A lone phenylalanine stands out on the helical face of FlaF, the Rhodobacterales flagellar biosynthesis regulator targeted here. It belongs to a hydrophobic patch bordered by basic residues and a few acidic ones. The binder is a 113-residue nanobody. Every effect reported comes from scoring a computed structure of the interface, so neither structures nor outcomes are measured.

Target: MNAQLKARNAYSAASATVSTPKSFEYKVIAHVTQQIIEAAKKGSKGFPALVAAVDKNRKLWRILEADLLSPENELPDSAKENLVYLAEFTRQHTTKIIRKEAGVQPILEINTAILRGLRGGAT

Starting nanobody: DVQLQASGGGSVQAGGSLRLSCVASQNISSFSALGWYRQVPGSQRERVALIFSDKPFYAGSVEGRFTISRDNAKNSIYLQMNNLKPEDSAVYYCRASSDRGYWGQGTQVTVSS

This is the structural model for those sequences.
Amino acid sequence: MNAQLKARNAYSAASATVSTPKSFEYKVIAHVTQQIIEAAKKGSKGFPALVAAVDKNRKLWRILEADLLSPENELPDSAKENLVYLAEFTRQHTTKIIRKEAGVQPILEINTAILRGLRGGAT
Amino acid sequence: DVQLQASGGGSVQAGGSLRLSCVASQNISSFSALGWYRQVPGSQRERVALIFSDKPFYAGSVEGRFTISRDNAKNSIYLQMNNLKPEDSAVYYCRASSDRGYWGQGTQVTVSS
């Protein structure tokens, strides 16, 4: 619930500020998201690959947080706050996935919302 | 703290090549991301190339012309720049990131017509 609202708000800010189809961030996020999807399709046999993929996603979000919060970044403060929240949610939720206490869907929803914003609403 | 020392900049004519090097003060395999950025005066620093999860990623303007690589034994990150254009002129910075990001000092690349 709260994470979904934060993702929607981050999506709007990312669309307004950073989006192009050639976005460097789009390529990286799409790559990691696809790895999570592919690992999740394998069910229990794919769990080691899923752990690796969600850990990569957690590391990606830390890099995005560090780069987006740098003094050179011109994003609005509210977008930065939402991205910090999403990075922390991702970190905590990844731990739950690794412990087999939760599924991947919230992480996929967050990444997909960001990807849509980075495409700039292209049809 | 991690120190990064960038070198290999210089002046070349359009169509030429340069290879940038960046030596880290500690093991580069400990970082989640290794990258090269560039900045023209008056503009924001932009990402040029990144190694993340052992895969390289490139800005569209340099794809096919630039190659990022690393040598873990030498604690070094490289940027091979081919078919250089005047718009590639900038100060180039290396970066290594994990929980924190560390910047190298810039090395100037100047491409003349």

Numbering runs sequentially along each chain, with no antibody scheme. Mutations are always in the binder, and the partners they contact are the target's. Each variant is compared with the working design, the best so far.

## Position 53

Predicted binding with aspartate in place of Ser53 improves. The CDR2 serine hydrogen-bonds to target Lys56 and rests against it. Aspartate keeps the packing, forms a salt bridge with the lysine and adds hydrogen bonds to His31 and Gln35. A carboxylate seems well matched to this cluster of donors and positive charge. Binder Gln44 loses a hydrogen bond to the Glu72 backbone, but Asp53 joins the working design.

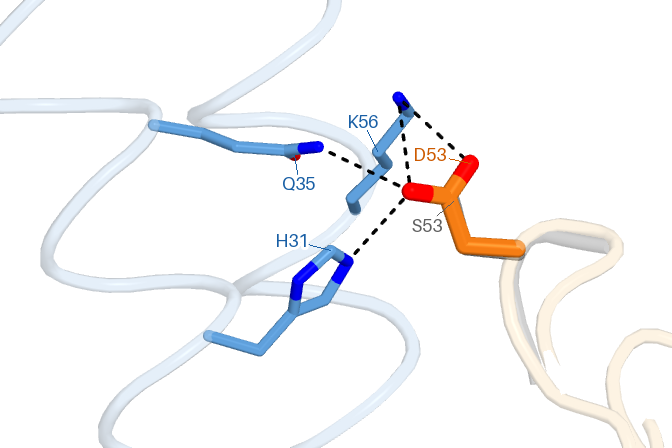
Aspartate in place of Ser53 near His31, Gln35 and Lys56, with the old side chain gray, the new one orange and target residues blue. Throughout, dashed lines are the polar contacts of just the one model drawn; the discussion ignores those that don't recur across predictions.

## Positions 52, 55 and 58

For glutamine in place of Phe52, leucine in place of Lys55 and aspartate in place of Tyr58, the model expects binding to fall sharply. Beforehand, Phe52 packs against target Val32, Leu60 and Ile63, Lys55 leans on His31, and the Tyr58 backbone hydrogen-bonds to Lys27. The variant cannot be placed reliably. Putting a polar amide on the hydrophobic patch is a plausible cause, though the three mutations cannot be separated.

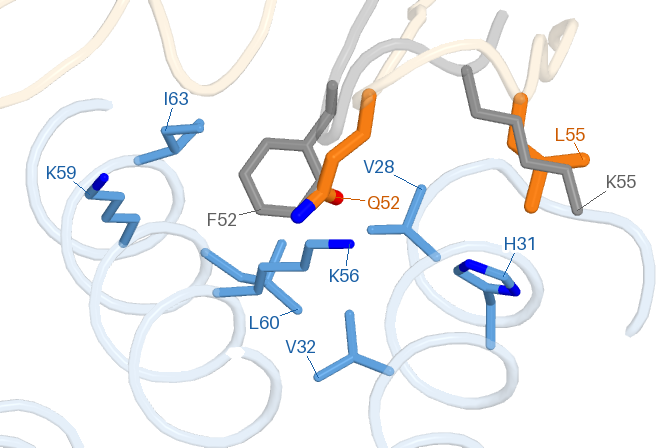
Glutamine in place of Phe52 and leucine in place of Lys55, with target His31, Val32, Leu60 and Ile63.

## Position 32

The predicted affinity conferred by tryptophan in place of Ser32 far exceeds that of the working design. In CDR1, serine only grazes target Lys59 and Ile63, whereas the indole packs against both and against Arg62. Long basic side chains offer hydrocarbon stems that a broad ring can cover, which probably explains the gain. Binder Arg45 also picks up a salt bridge to Glu72. Trp32 is kept.

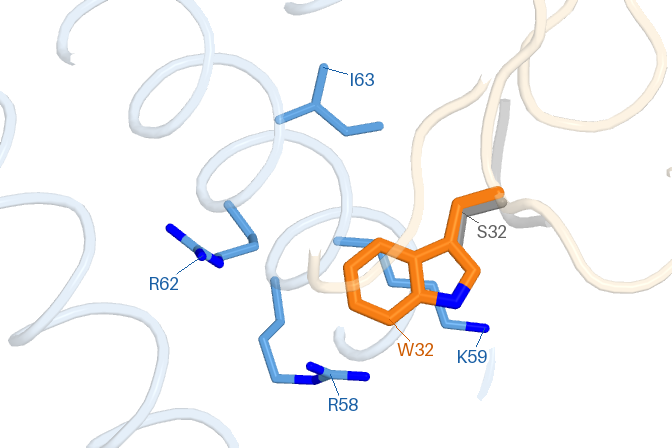
Tryptophan in place of Ser32, with target Lys59, Arg62 and Ile63.

## Back to position 53

Modelled binding with proline in place of Asp53 worsens. Proline still touches target Lys56, but it has neither the charge for the salt bridge nor the polar atoms for bonding to His31 and Gln35. Binder Arg45 also lets go of Glu72. Packing alone appears insufficient here, and aspartate stays.

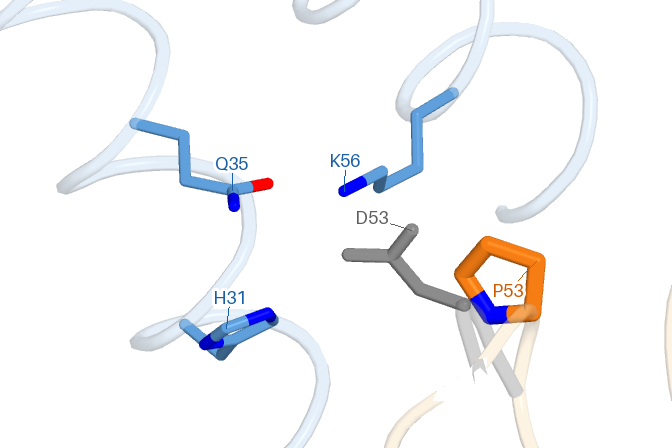
Proline in place of Asp53, with target His31, Gln35 and Lys56.

## Position 52

For leucine in place of Phe52, the model expects binding to drop steeply. The ring spans target Val28, Lys56, Leu60 and Ile63, while leucine holds only Lys56. Binder Trp32 also loses Arg62, and binder Tyr37 its hydrogen bond to Asp67. Leucine is hydrophobic too, so the likely problem is its reach and shape. Phe52 remains.

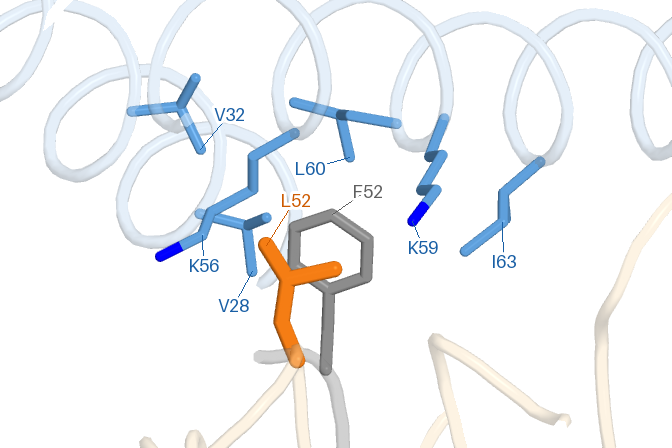
Leucine in place of Phe52, with target Val28, Lys56, Leu60 and Ile63.

## Positions 52 and 58

The computed affinity conferred by tryptophan in place of both Phe52 and Tyr58 trails far behind that of the working design. Trp52 retains target Lys56, Leu60 and Ile63 but trades Val28 for Lys59, and Trp58 preserves the backbone hydrogen bond to Lys27. Binder Arg45 loses its salt bridge to Glu72. These modest changes hardly explain so large a drop, and either ring could be responsible. Neither is kept.

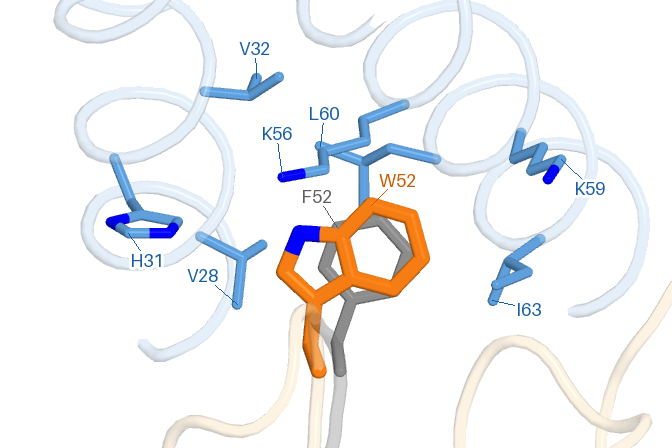
Tryptophan in place of Phe52, with target Val28, Lys56, Lys59, Leu60 and Ile63.

## Positions 32, 55 and 95

Predicted binding with tyrosine in place of Trp32, arginine in place of Lys55 and glutamine in place of Arg95 weakens. Tyrosine covers target Lys59 and Ile63 but misses Arg62, which also loses its salt bridge with binder Asp99. In CDR3, neutral Gln95 gives up the salt bridge to Asp67 and finds no stable partner. Arg55 adds a hydrogen bond to His31, but the losses seem to outweigh it, and the set is dropped.

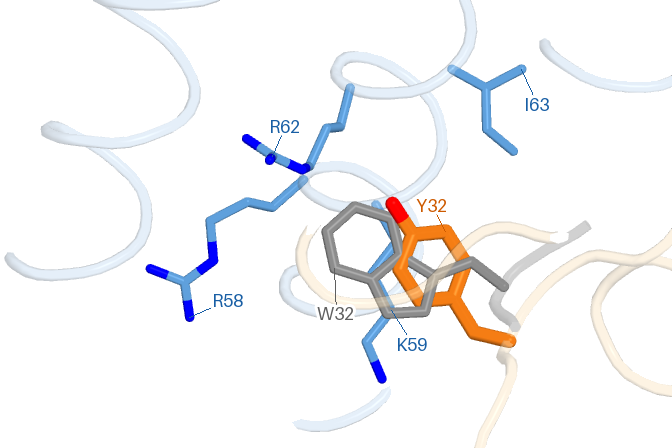
Tyrosine in place of Trp32, with target Lys59, Arg62 and Ile63.

## Position 58

For glycine in place of Tyr58, the model expects binding to fall. The backbone hydrogen bond to target Lys27 gives way to faint contact with Phe24 and Lys27, and the binder's framework arginines lose contacts with Glu25, Asp67 and Glu72. Since tyrosine binds through its backbone, its ring may matter indirectly, supporting a strand that glycine loosens. The mutation is discarded.

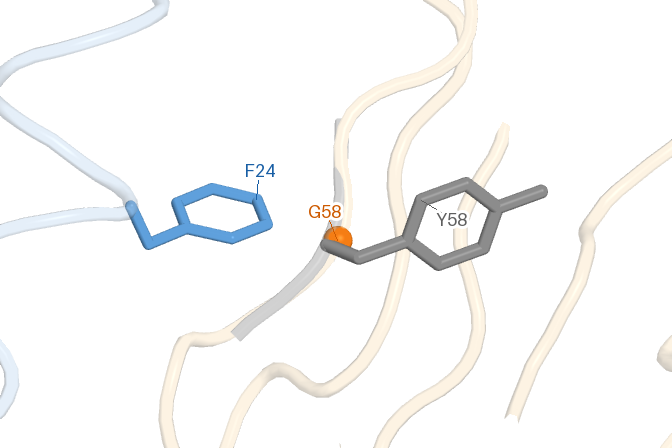
Glycine in place of Tyr58, with target Phe24.

## Position 95

The expected affinity conferred by tyrosine in place of Arg95 trails that of the working design. Arginine pairs with target Asp67, while the uncharged ring merely brushes Ile63. Binder Tyr37 also loses its hydrogen bond to Asp67, and binder Trp32 slips off Ile63. This suggests that the acidic side of the site prefers a positive partner, so arginine stays.

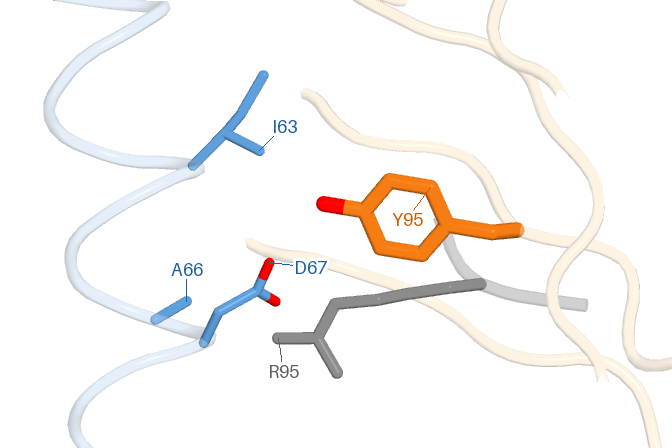
Tyrosine in place of Arg95, with target Ile63 and Asp67.

## Positions 58, 95 and 99

Modelled binding with phenylalanine in place of Tyr58, lysine in place of Arg95 and glutamate in place of Asp99 improves. Lys95 maintains the salt bridge to target Asp67. In CDR3, Glu99 keeps aspartate's salt bridge and backbone hydrogen bond to Arg62, and its longer chain now packs there too. Phe58 loses the backbone bond to Lys27, so that bond appears dispensable. The extra packing may help, but no mutation is isolated. All three are carried forward.

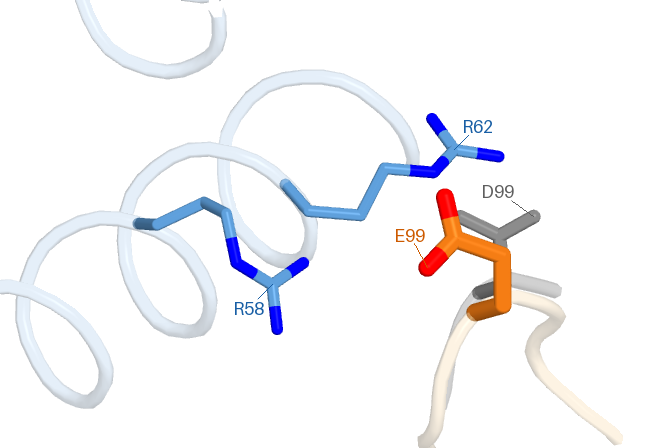
Glutamate in place of Asp99, with target Arg58 and Arg62.

## Position 33

For arginine in place of Ala33, the model expects binding to fall a long way. This CDR1 alanine only skims target Ile63. Arginine packs against it but finds no partner for its charge, while binder Arg45 loses its salt bridge to Glu72 and binder Arg47 its packing on Glu25. In this pose, a long, unpaired cation may be hard to accommodate. The working design is unchanged.

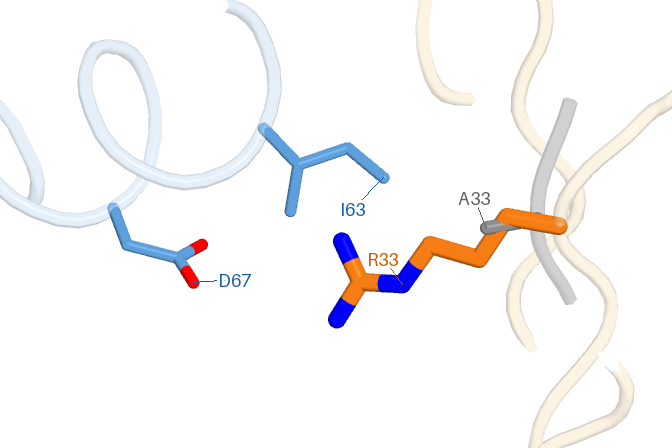
Arginine in place of Ala33, with target Ile63 and Asp67.

## Back to position 32

The predicted affinity conferred by aspartate in place of Trp32 is below that of the working design. Aspartate forms salt bridges with target Lys59 and Arg62, yet gives up the packing on Arg62 and Ile63. Binder Glu99 also loses its backbone hydrogen bond to Arg62. Exposed ion pairs compete with water, and here they seem worth less than the surface an indole buries. Tryptophan stays.

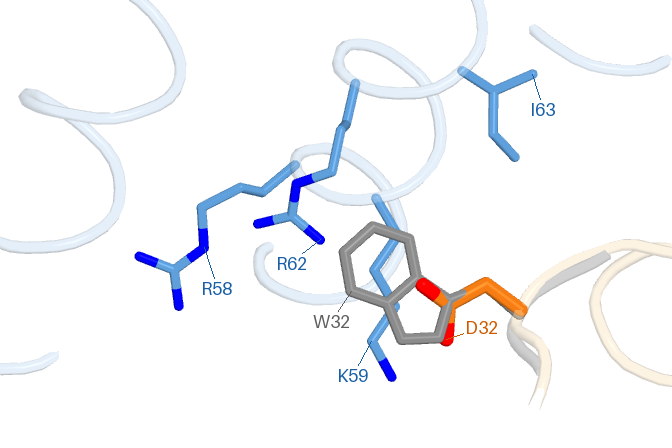
Aspartate in place of Trp32, with target Lys59, Arg62 and Ile63.

## Positions 33 and 57

Computed binding with arginine in place of Ala33 and tryptophan in place of Phe57 improves. The binder shifts on the target. In CDR2, Phe57 lies against target Phe24, Lys27, Val28 and His31, whereas Trp57 packs on Ser23 and Phe24 and hydrogen-bonds to the Lys22 backbone. Arg33 now reaches Phe24 as well as Ile63 and forms a salt bridge with Asp67, which loses its bond to binder Tyr37. Binder Phe52 gains contact with Phe24 too.

Arginine alone is strongly unfavorable in the same background, so tryptophan probably permits a pose that satisfies its charge. Trp57 is not tested alone. Both enter the working design.

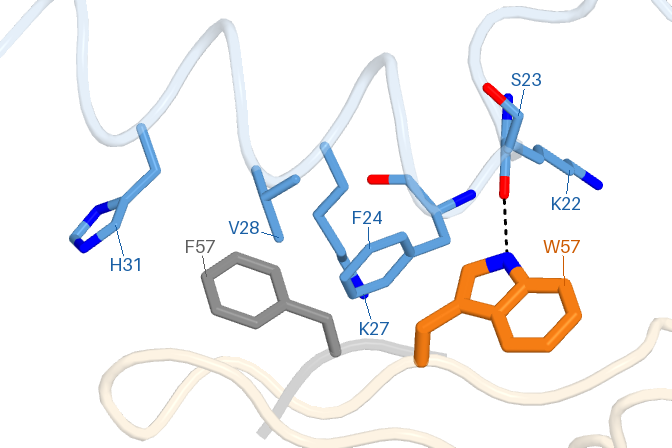
Tryptophan in place of Phe57, with target Lys22, Ser23, Phe24, Lys27, Val28 and His31.

## Positions 33, 52 and 53

For tyrosine in place of both Arg33 and Phe52, with glutamate in place of Asp53, the model expects binding to fall sharply. Tyr33 keeps its packing but offers target Asp67 only a hydrogen bond. Tyr52 leaves Lys56, Leu60 and Ile63 and moves toward His31, perhaps because its hydroxyl suits the patch poorly. Glu53 retains the Lys56 salt bridge but loses His31. Binder Trp32 and Glu99 also lose contacts with Arg62. The blame cannot be divided, and none is kept.

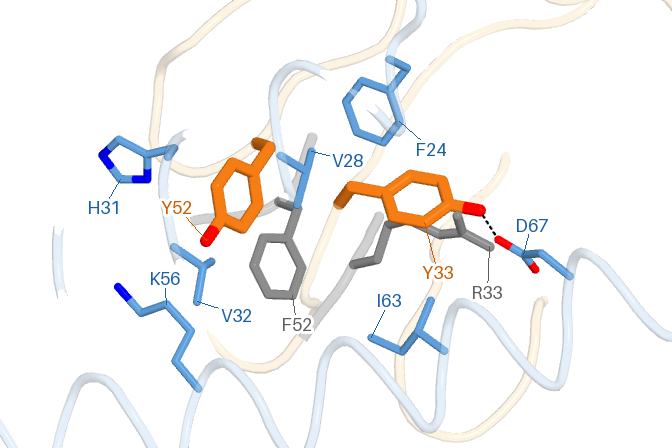
Tyrosine in place of Phe52 and of Arg33, with target Phe24, Val28, His31, Ile63 and Asp67.

## Positions 33, 56 and 57

The modelled affinity conferred by proline in place of Arg33, leucine in place of Pro56 and phenylalanine in place of Trp57 falls far short of the working design's. No dependable pose emerges. The mutations remove the charge facing target Asp67, the indole beside Lys22, and a rigid residue whose backbone bonds to Lys27. Any of these could matter, and all three are set aside.

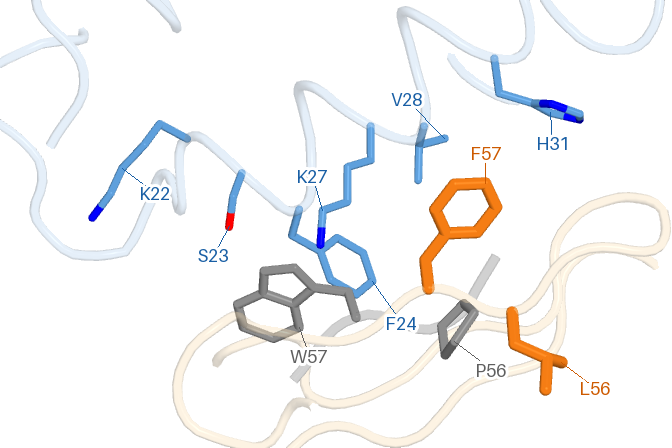
Phenylalanine in place of Trp57 and leucine in place of Pro56, with target Lys22, Ser23, Phe24 and Lys27.

## Position 53 again

Predicted binding with threonine in place of Asp53 worsens greatly. Aspartate bonds to target His31 and pairs with Lys56, while the threonine variant has no trustworthy placement to inspect. Serine, proline and threonine all lack the charge and all fare worse, which points to the salt bridge as important. Asp53 stays.

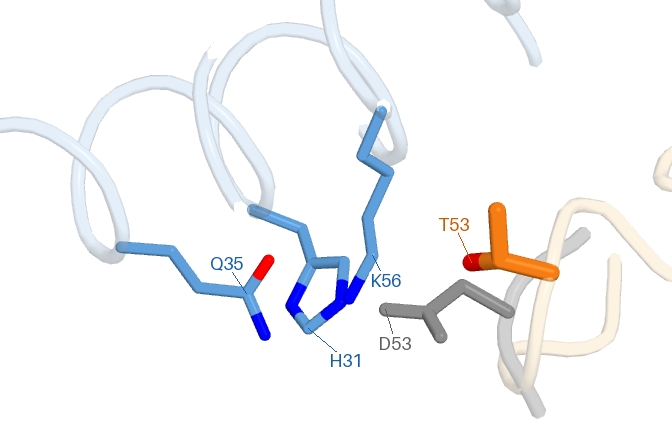
Threonine in place of Asp53, overlaid on the earlier design's pose, with target His31, Gln35 and Lys56.

## Positions 33 and 50

For serine in place of Arg33 and proline in place of Leu50, the model expects binding to decline. Serine loses target Phe24 and Asp67 and scarcely reaches Ile63, though binder Arg47 steps in to pair with Asp67. Pro50 still packs on Phe24, but other CDR2 bonds to Lys22 and Lys27 disappear. Lost reach and a distorted strand are both plausible causes. Neither mutation is retained.

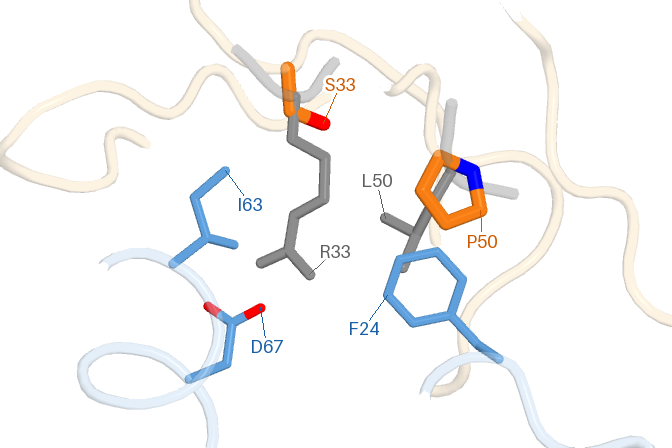
Serine in place of Arg33 and proline in place of Leu50, with target Phe24, Ile63 and Asp67.

## Positions 52 and 55

The expected affinity conferred by leucine in place of Phe52 and arginine in place of Lys55 is far below that of the working design. Phe52 spans target Phe24, Val28, Lys56, Leu60 and Ile63, and Lys55 rests on His31. The variant cannot be positioned with confidence. Leucine is the likelier cause, given its earlier result alone, and the pair is dropped.

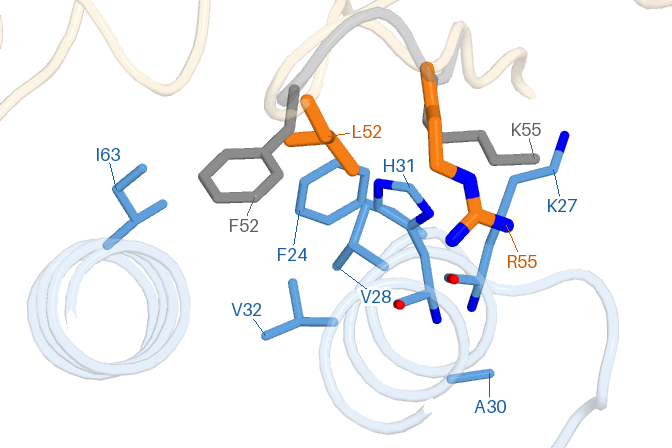
Leucine in place of Phe52 and arginine in place of Lys55, overlaid on the earlier design's pose, with target Phe24, Val28, His31 and Ile63.

## What FlaF wants from a binder

The best design overall carries Trp32, Arg33, Asp53, Trp57, Phe58, Lys95 and Glu99. It has a confidently modelled interface and is predicted to bind far better than the start.

Final nanobody: DVQLQASGGGSVQAGGSLRLSCVASQNISSFWRLGWYRQVPGSQRERVALIFDDKPWFAGSVEGRFTISRDNAKNSIYLQMNNLKPEDSAVYYCKASSERGYWGQGTQVTVSS

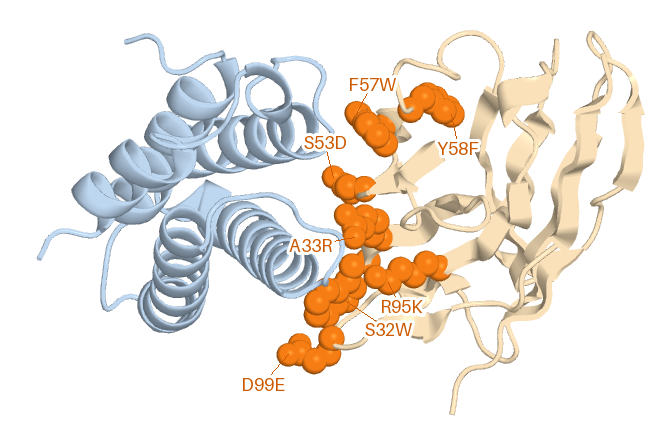
The final complex, with the target pale blue, the binder pale orange and side chains that differ from the start as orange spheres.

The predictions favor aromatic packing bordered by matched charges. Binder Phe52 covers the target's hydrophobic patch of Phe24, Val28, Leu60 and Ile63, and every variant replacing it fares far worse. Binder Trp32 supplies a broad ring over Lys59, Arg62 and Ile63. Around these, the model prefers a short acid at binder position 53 for Lys56 and His31, and the acid at 99 pairs with Arg62. Target Asp67 suits a cation, supplied first from position 95 and finally by Arg33, which is favored only alongside Trp57 at the Lys22 to Phe24 edge.

The predictions argue against shrinking Phe52, trading Trp32's packing for charge, neutralizing Asp53, putting glycine at 58, or adding a bulky cation where it cannot reach a partner.